# Designing a nanobody against a FeoA family protein

The target is a FeoA family protein from Nitrobacteraceae: MTQIPHHNGHSHHQPILLGNARRGYRGVVQAIDPQRGTSSLQPVELESRLIELGFVEGAKVEVLHEGIIGRDPIAVRVDNITIAVRRREAMAVVLM

The starting nanobody, numbered sequentially like the target: EVQLVESGGGLVQAGGSLRLSCVASGITIRDSSLAWYRQPPGNERDWVATIIDGDTVYADSVKGRFTVSRDNAKNTLYLQMNSLEPEDTATYYCWDQNSKIWGQGTLVTVSS

Here is the predicted structure of the unmutated complex.
């Protein structure tokens, strides 16, 4: 009996990427898509590194601080630890 | 094996300055994302700053007073601390973001 009343795709298919998030943003990690990121690491290695930093499905994130130039890098609280990432690499982190 | 060794801590009066060092082995500072954390007495470790790709992001509480730098030839990370306040009293730790290895810490005491 559950039918989606709105399937036009105007709202619920726009992913939020950590690399675009501004200071103060709070979100939950949905997935890592390394193809969305830019890094000196190979995509598989980037994905592994982000997972090791705590970016796993369901992890709570908050953008706490930004660097001065280009608001980059960002300091992000991932559950209980603050880490820094470049926005270009953080594009790989898909938020719910 | 990654090892981080902090030094340079000590007793300093409020308004004073101190430079901490973190000598790394098992990683290359130039290619690493490294952080300074501090643990005030009786409290949890607080993030201070992280250098990544040669750029640094700081906690608001230290911005403008603390500066991170590196000497790649000596494989050493520095924390220059100016305008110290009693609230800056803590054990300061170096942390490698990728390996998650901590140093053993160096104590900074800021007296009024």

Every structure and binding outcome here is a computational prediction, not a measurement.

1. The binder's Ile52 (CDR2) lies against the target's Pro73, Ala84 and Val85, its backbone hydrogen-bonding to Arg86. In CDR3, Trp95 covers target Ile81 and Ile83, and Asn98 meets Arg49. What affinity change is expected for I52F/W95M/N98Q? A decrease. Gln98 adds hydrogen bonds, but Phe52 loses the backbone bond and Met95 only grazes Ile81, losses that probably outweigh the gain.

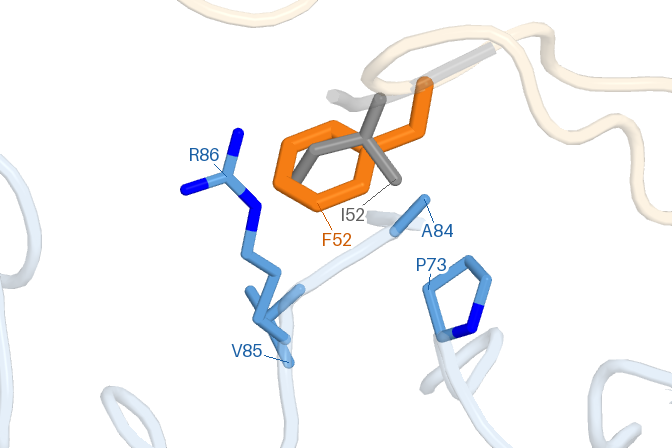
I52F beside target Pro73, Ala84, Val85 and Arg86, with the old side chain gray, the new one orange and the target's residues blue. Only one of the repeated predictions is pictured each time, with dashes for its possible hydrogen bonds; a bond that most other predictions lack is treated as absent in the text.

2. The binder's Val57 (CDR2) rests on target His65, Glu66, Pro73 and Ala75. Is V57I bad news for predicted binding? Yes, very bad. Ile57 sits over Ala75 and Thr82 through Ala84, and several CDR2 contacts with Arg86 and Arg88 disappear. In this setting, one extra carbon seems to displace the loop.

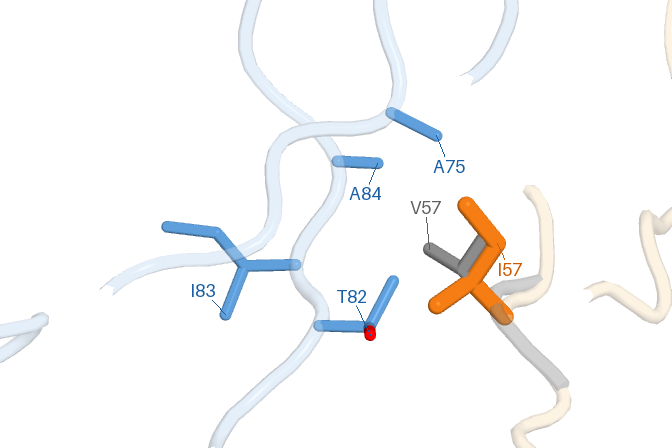
V57I with target Ala75, Thr82, Ile83 and Ala84, the old binder laid onto the new pose.

3. Flanking Val57, the binder's Asp55 forms a salt bridge with target Arg86, and Tyr58 brushes His65. How does D55E/V57A/Y58S change predicted affinity? It probably lowers it sharply. Glu55 loses the bridge and the small Ala57 hardly reaches the target, so both charge pairing and packing appear to suffer.

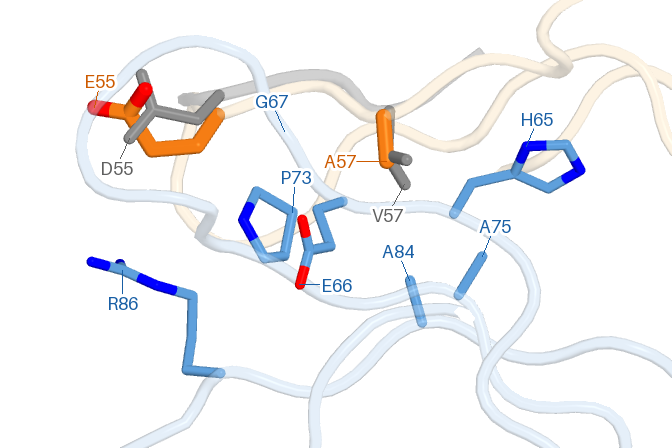
V57A and D55E near target His65, Pro73, Ala75 and Arg86.

4. The binder's Gln97 contacts target Leu53, Ile83 and Ala84, hydrogen-bonding to Ala84's backbone, while Ala59 skims His65 and Ile52 covers the patch around Val85. Can I52K/A59G/Q97G be regarded as beneficial? No, it is predicted to be highly detrimental, and no reliable binding arrangement emerges. Placing lysine near Arg86 and removing Gln97's side chain are both plausible causes.

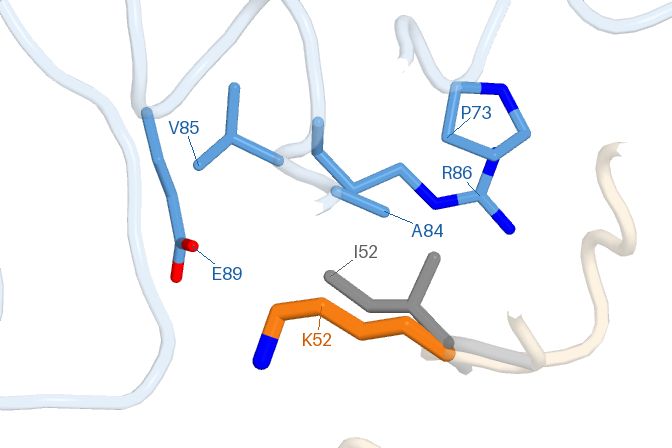
I52K laid onto the earlier design's pose, near target Pro73, Val85, Arg86 and Glu89.

5. The binder's Val57 occupies the surface around target His65 and Ala75. What is the expected affinity change for V57F? A large decrease. The ring keeps valine's contacts and adds Gly67, but binder Trp47, Thr50 and Ile52 each lose a contact. Its bulk probably props the surfaces apart.

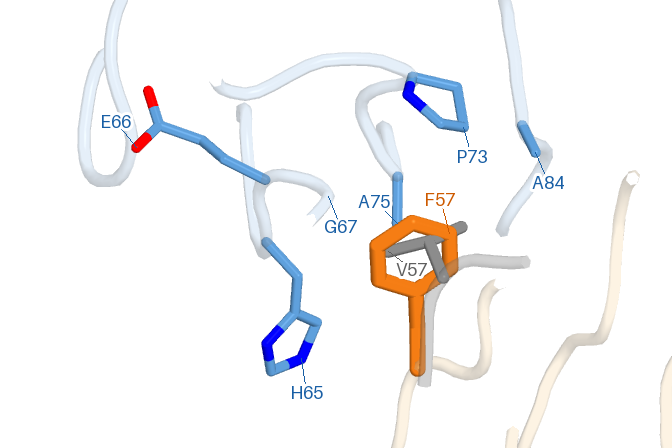
V57F among target His65, Glu66, Gly67, Pro73 and Ala75.

6. The binder's Ile52 backbone bonds to target Arg86, Gly54 has no lasting partner, and Lys100 bonds to the backbone of target Glu52. Should we expect I52M/G54E/K100N to be bad news? Yes, predicted binding weakens. Met52 preserves isoleucine's contacts, but neither Glu54 nor Asn100 settles on the target. Losing the Lys100 bond and the bridge from binder Asp53 to Arg88 may explain it.

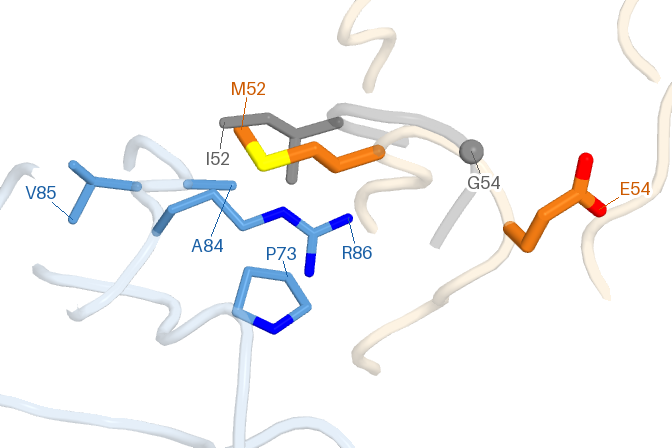
I52M and G54E with target Pro73, Ala84, Val85 and Arg86.

7. The binder's Asp53 forms salt bridges with target Arg86 and Arg88. How does D53E change predicted affinity? It probably raises it, and this becomes the working design. Glu53 keeps both bridges, leans on Arg86 and adds a backbone hydrogen bond to it. The longer side chain seems to reach the arginines more comfortably, despite the like charge of target Glu89 nearby.

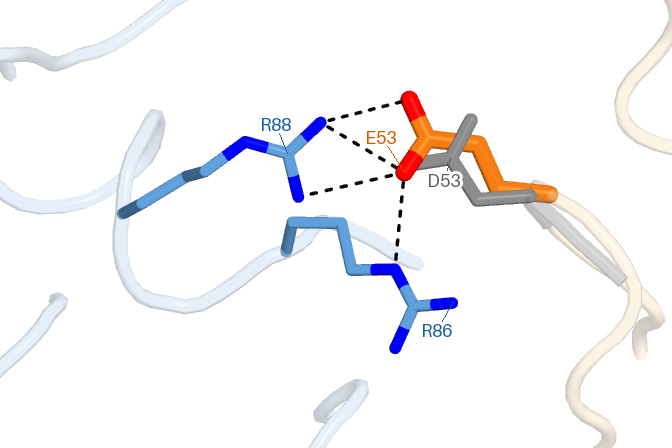
D53E beside target Arg86 and Arg88.

8. The binder's Glu53 now holds both arginines, and Tyr58's backbone bonds to target His65. Can E53D/Y58H be considered beneficial? No, it is modelled as detrimental. Asp53 bridges only Arg86, and His58 loses the hydrogen bond. This fits an advantage for glutamate's reach, though either mutation could contribute.

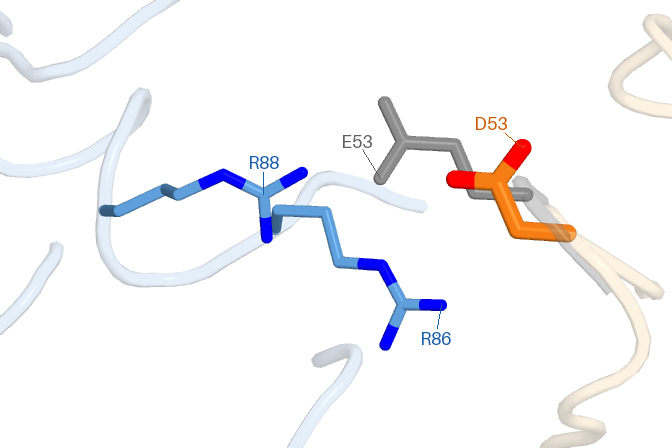
E53D beside target Arg86 and Arg88.

9. The binder's Ile52 sits on target Pro73, Ala84 and Val85, next to Glu53. What affinity change is expected for I52F alone? A steep decrease. Phe52 covers the same patch, but positions 52 and 53 both lose their backbone bonds to Arg86, and the Arg88 bridge breaks. The ring likely pushes the loop out of bonding position.

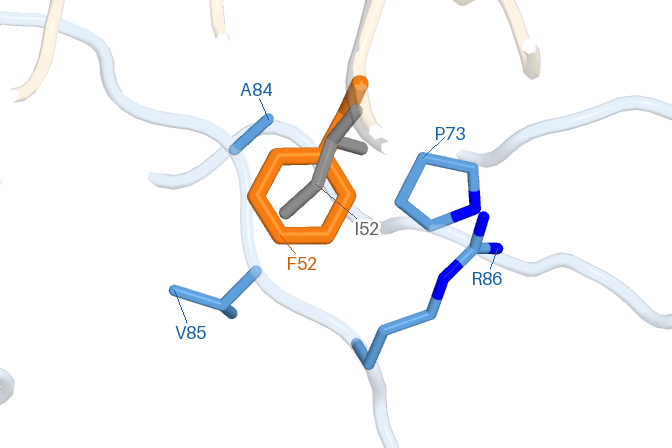
I52F against target Pro73, Ala84, Val85 and Arg86.

10. The binder's Ile52 and Glu53 both grip target Arg86, with Glu53 also reaching Arg88. Would I52M/E53Q be bad news for predicted binding? Yes, it would. Met52 again retains its contacts, whereas neutral Gln53 trades the salt bridges for hydrogen bonding to Arg86. The missing charge is the likelier cause.

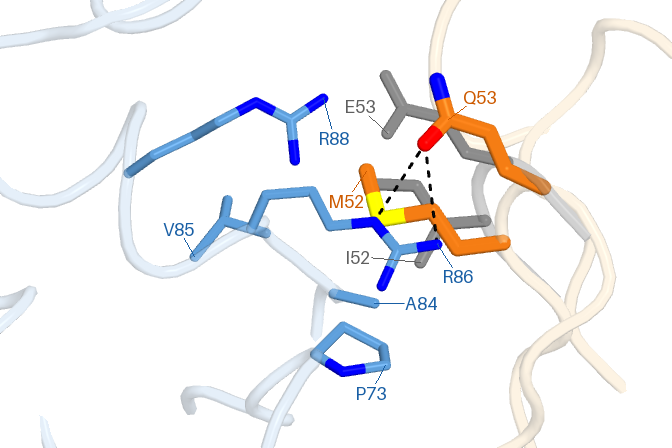
I52M and E53Q near target Pro73, Val85, Arg86 and Arg88.

11. The binder's Gly54 makes no consistent contact, Val57 lies on target His65, Glu66, Pro73 and Ala75, and Ala59 grazes His65. How does G54E/V57I/A59T change predicted affinity? It probably raises it, and all three mutations enter the working design. Glu54 bridges to Arg86, Thr59 still grazes His65, and Ile57 stays near valine's site, adding Ile74. G54E and V57I each appeared in poorer designs before, so context seems to matter, and no single mutation can take the credit.

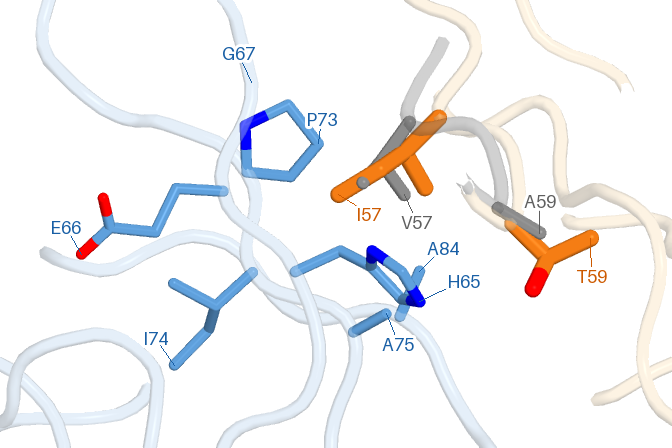
V57I and A59T near target His65, Glu66, Ile74 and Ala75.

12. The binder's Ser33 (CDR1) has no regular partner, while Thr50 (CDR2) presses on target Ala84. Can S33T/T50S be regarded as beneficial? Yes, predicted binding improves, and the working design takes both. Each new residue only brushes Ala84, but Ile52 now packs against Arg86 and Ile57 against Pro73. Moving a methyl group between these positions may let CDR2 settle closer.

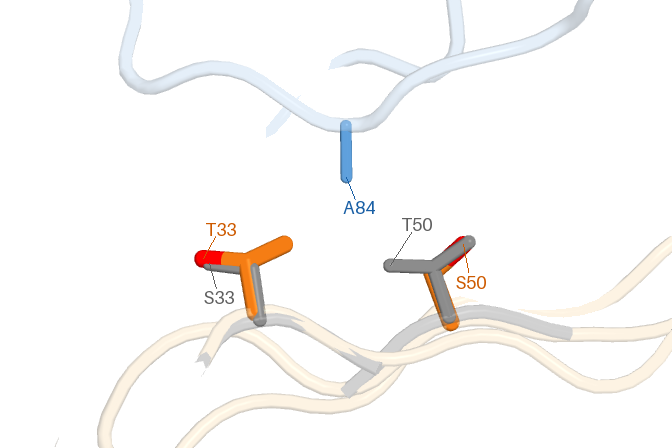
T50S and S33T around target Ala84.

13. The binder's Ile52 now spans target Pro73 and Ala84 through Arg86, and Asn98 touches Arg49. What is the expected affinity change for I52P/N98R? A large decrease. Proline, which lacks a backbone NH, loses Val85 and the bond to Arg86. Arg98 meanwhile puts a positive charge beside Arg49, probably adding repulsion.

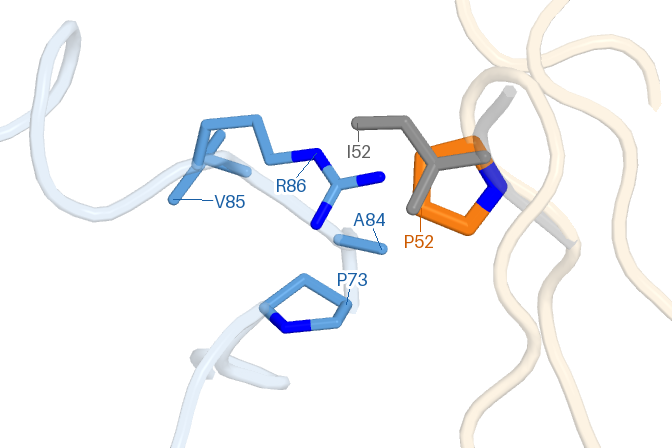
I52P with target Pro73, Ala84, Val85 and Arg86.

14. The binder's Gln97 touches target Leu53 and Ile83 and bonds to Ala84's backbone, while Asn98 rests on Arg49. Is Q97Y/N98D bad news for predicted binding? Yes, it is. Asp98 gains a salt bridge to Arg49 and Tyr97 keeps the Ala84 bond, but Tyr97 leaves Leu53 and binder Trp102 comes off Ile81. The lost packing may cost more than the bridge returns.

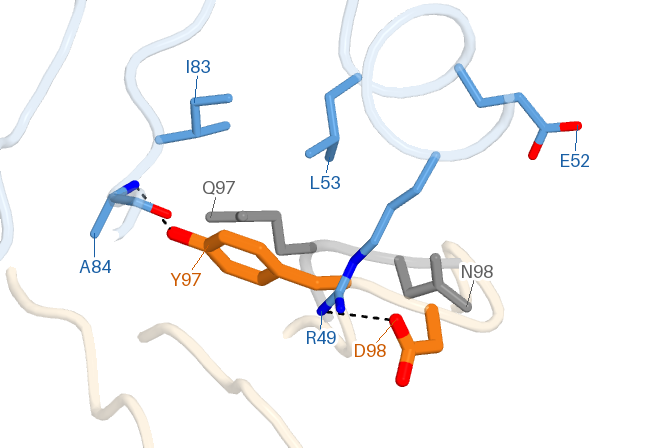
Q97Y and N98D near target Arg49, Leu53, Ile83 and Ala84.

15. The binder's Thr33 skims target Ala84, whose backbone bonds to Gln97. How does T33W/Q97M change predicted affinity? It probably lowers it greatly. Trp33 reaches Val85, Arg86 and Glu89, but Met97 keeps only Leu53, and binder Tyr37, Trp95 and Trp102 all lose Ile81. The added bulk or the missing hydrogen bond may tilt the binder off that patch.

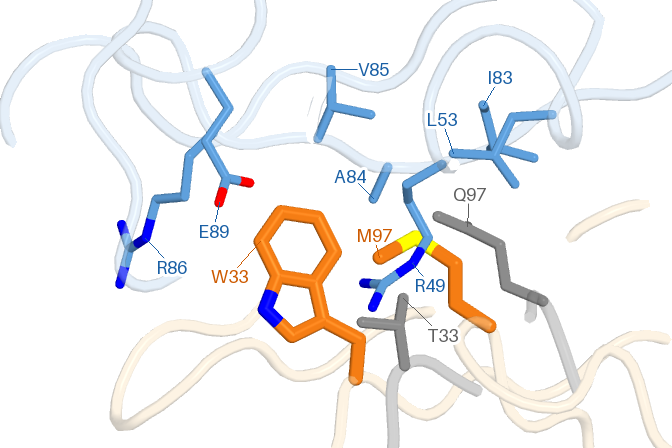
Q97M and T33W near target Leu53, Ala84, Val85, Arg86 and Glu89.

16. The binder's Ser50 lightly touches target Ala84, and Glu54 by now only grazes Arg86. Can S50Y/E54F be considered beneficial? No, it is predicted to be severely detrimental, with no trustworthy model of the complex. Contacts therefore cannot explain it, though tyrosine may be too large for the space beside Ala84.

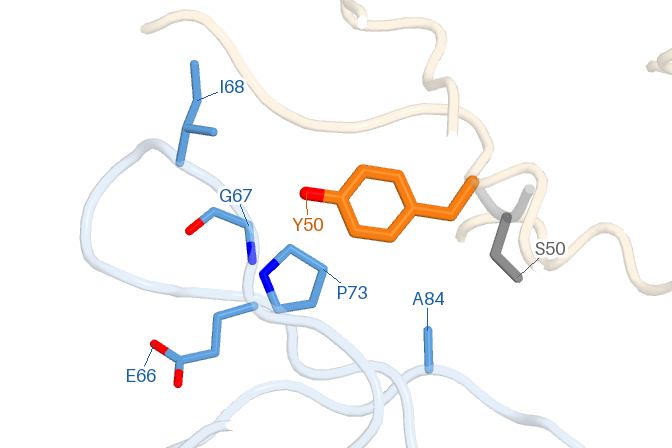
S50Y near target Glu66, Gly67, Ile68, Pro73 and Ala84.

17. The binder's Ile52 and Trp95 cover hydrophobic patches around target Val85 and Ile81, and Lys100 bonds to target Glu52. What affinity change is expected for I52D/W95N/K100N? A large decrease. The binder shifts, with Asp52 bridging Arg86 but nearing the like-charged Asp72. Asn100 finds Arg49 and Glu52, while Asn95 holds nothing steadily. The new polar contacts apparently cannot replace the hydrophobic ones.

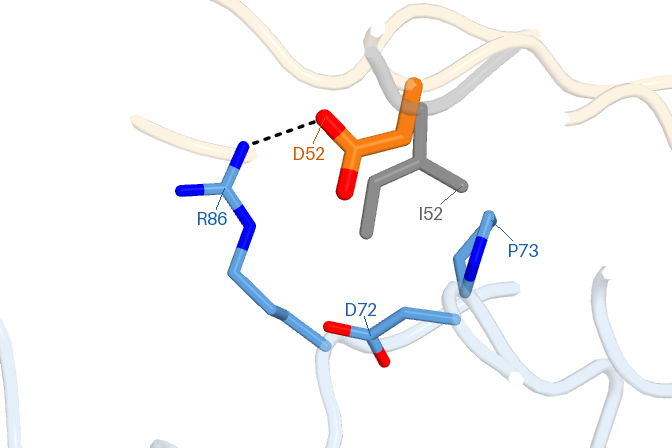
I52D with target Asp72, Pro73 and Arg86, the old binder laid onto the new pose.

The best overall is design 12, carrying S33T/T50S/D53E/G54E/V57I/A59T. It is predicted to bind far better than the start, with a confidently modelled interface: EVQLVESGGGLVQAGGSLRLSCVASGITIRDSTLAWYRQPPGNERDWVASIIEEDTIYTDSVKGRFTVSRDNAKNTLYLQMNSLEPEDTATYYCWDQNSKIWGQGTLVTVSS

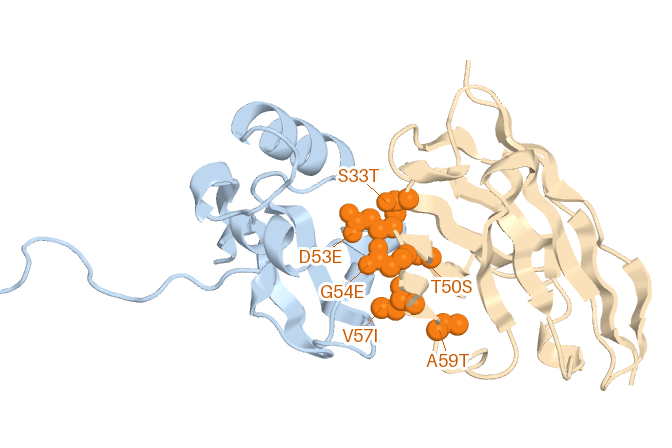
The final complex, with the target pale blue, the binder pale orange and the side chains that differ from the start as orange spheres.

For this target, the predictions favor acidic CDR2 residues facing Arg86 and Arg88, particularly Glu53 alongside Asp55. They favor isoleucine at binder position 52, with its backbone bond to Arg86 intact, and a branched aliphatic residue at 57, where isoleucine suits only some surroundings. Small side chains fit at 33 and 50.

Elsewhere, the favored binder keeps Tyr37, Trp95 and Trp102 over target Ile81, Trp47 over His65 and Ala75, and Asp60 paired with Arg23. Gln97 and Lys100 bond to the target's backbone. These framework residues were never varied, and the CDR3 residues changed only in combinations.

The predictions most clearly disfavor phenylalanine at 52 or 57. Less certainly, they argue against aromatics at 33 or 50, charge or proline at 52, a neutral residue at 53, positive charge beside target Arg49, and trading hydrophobic packing for extra polar contacts.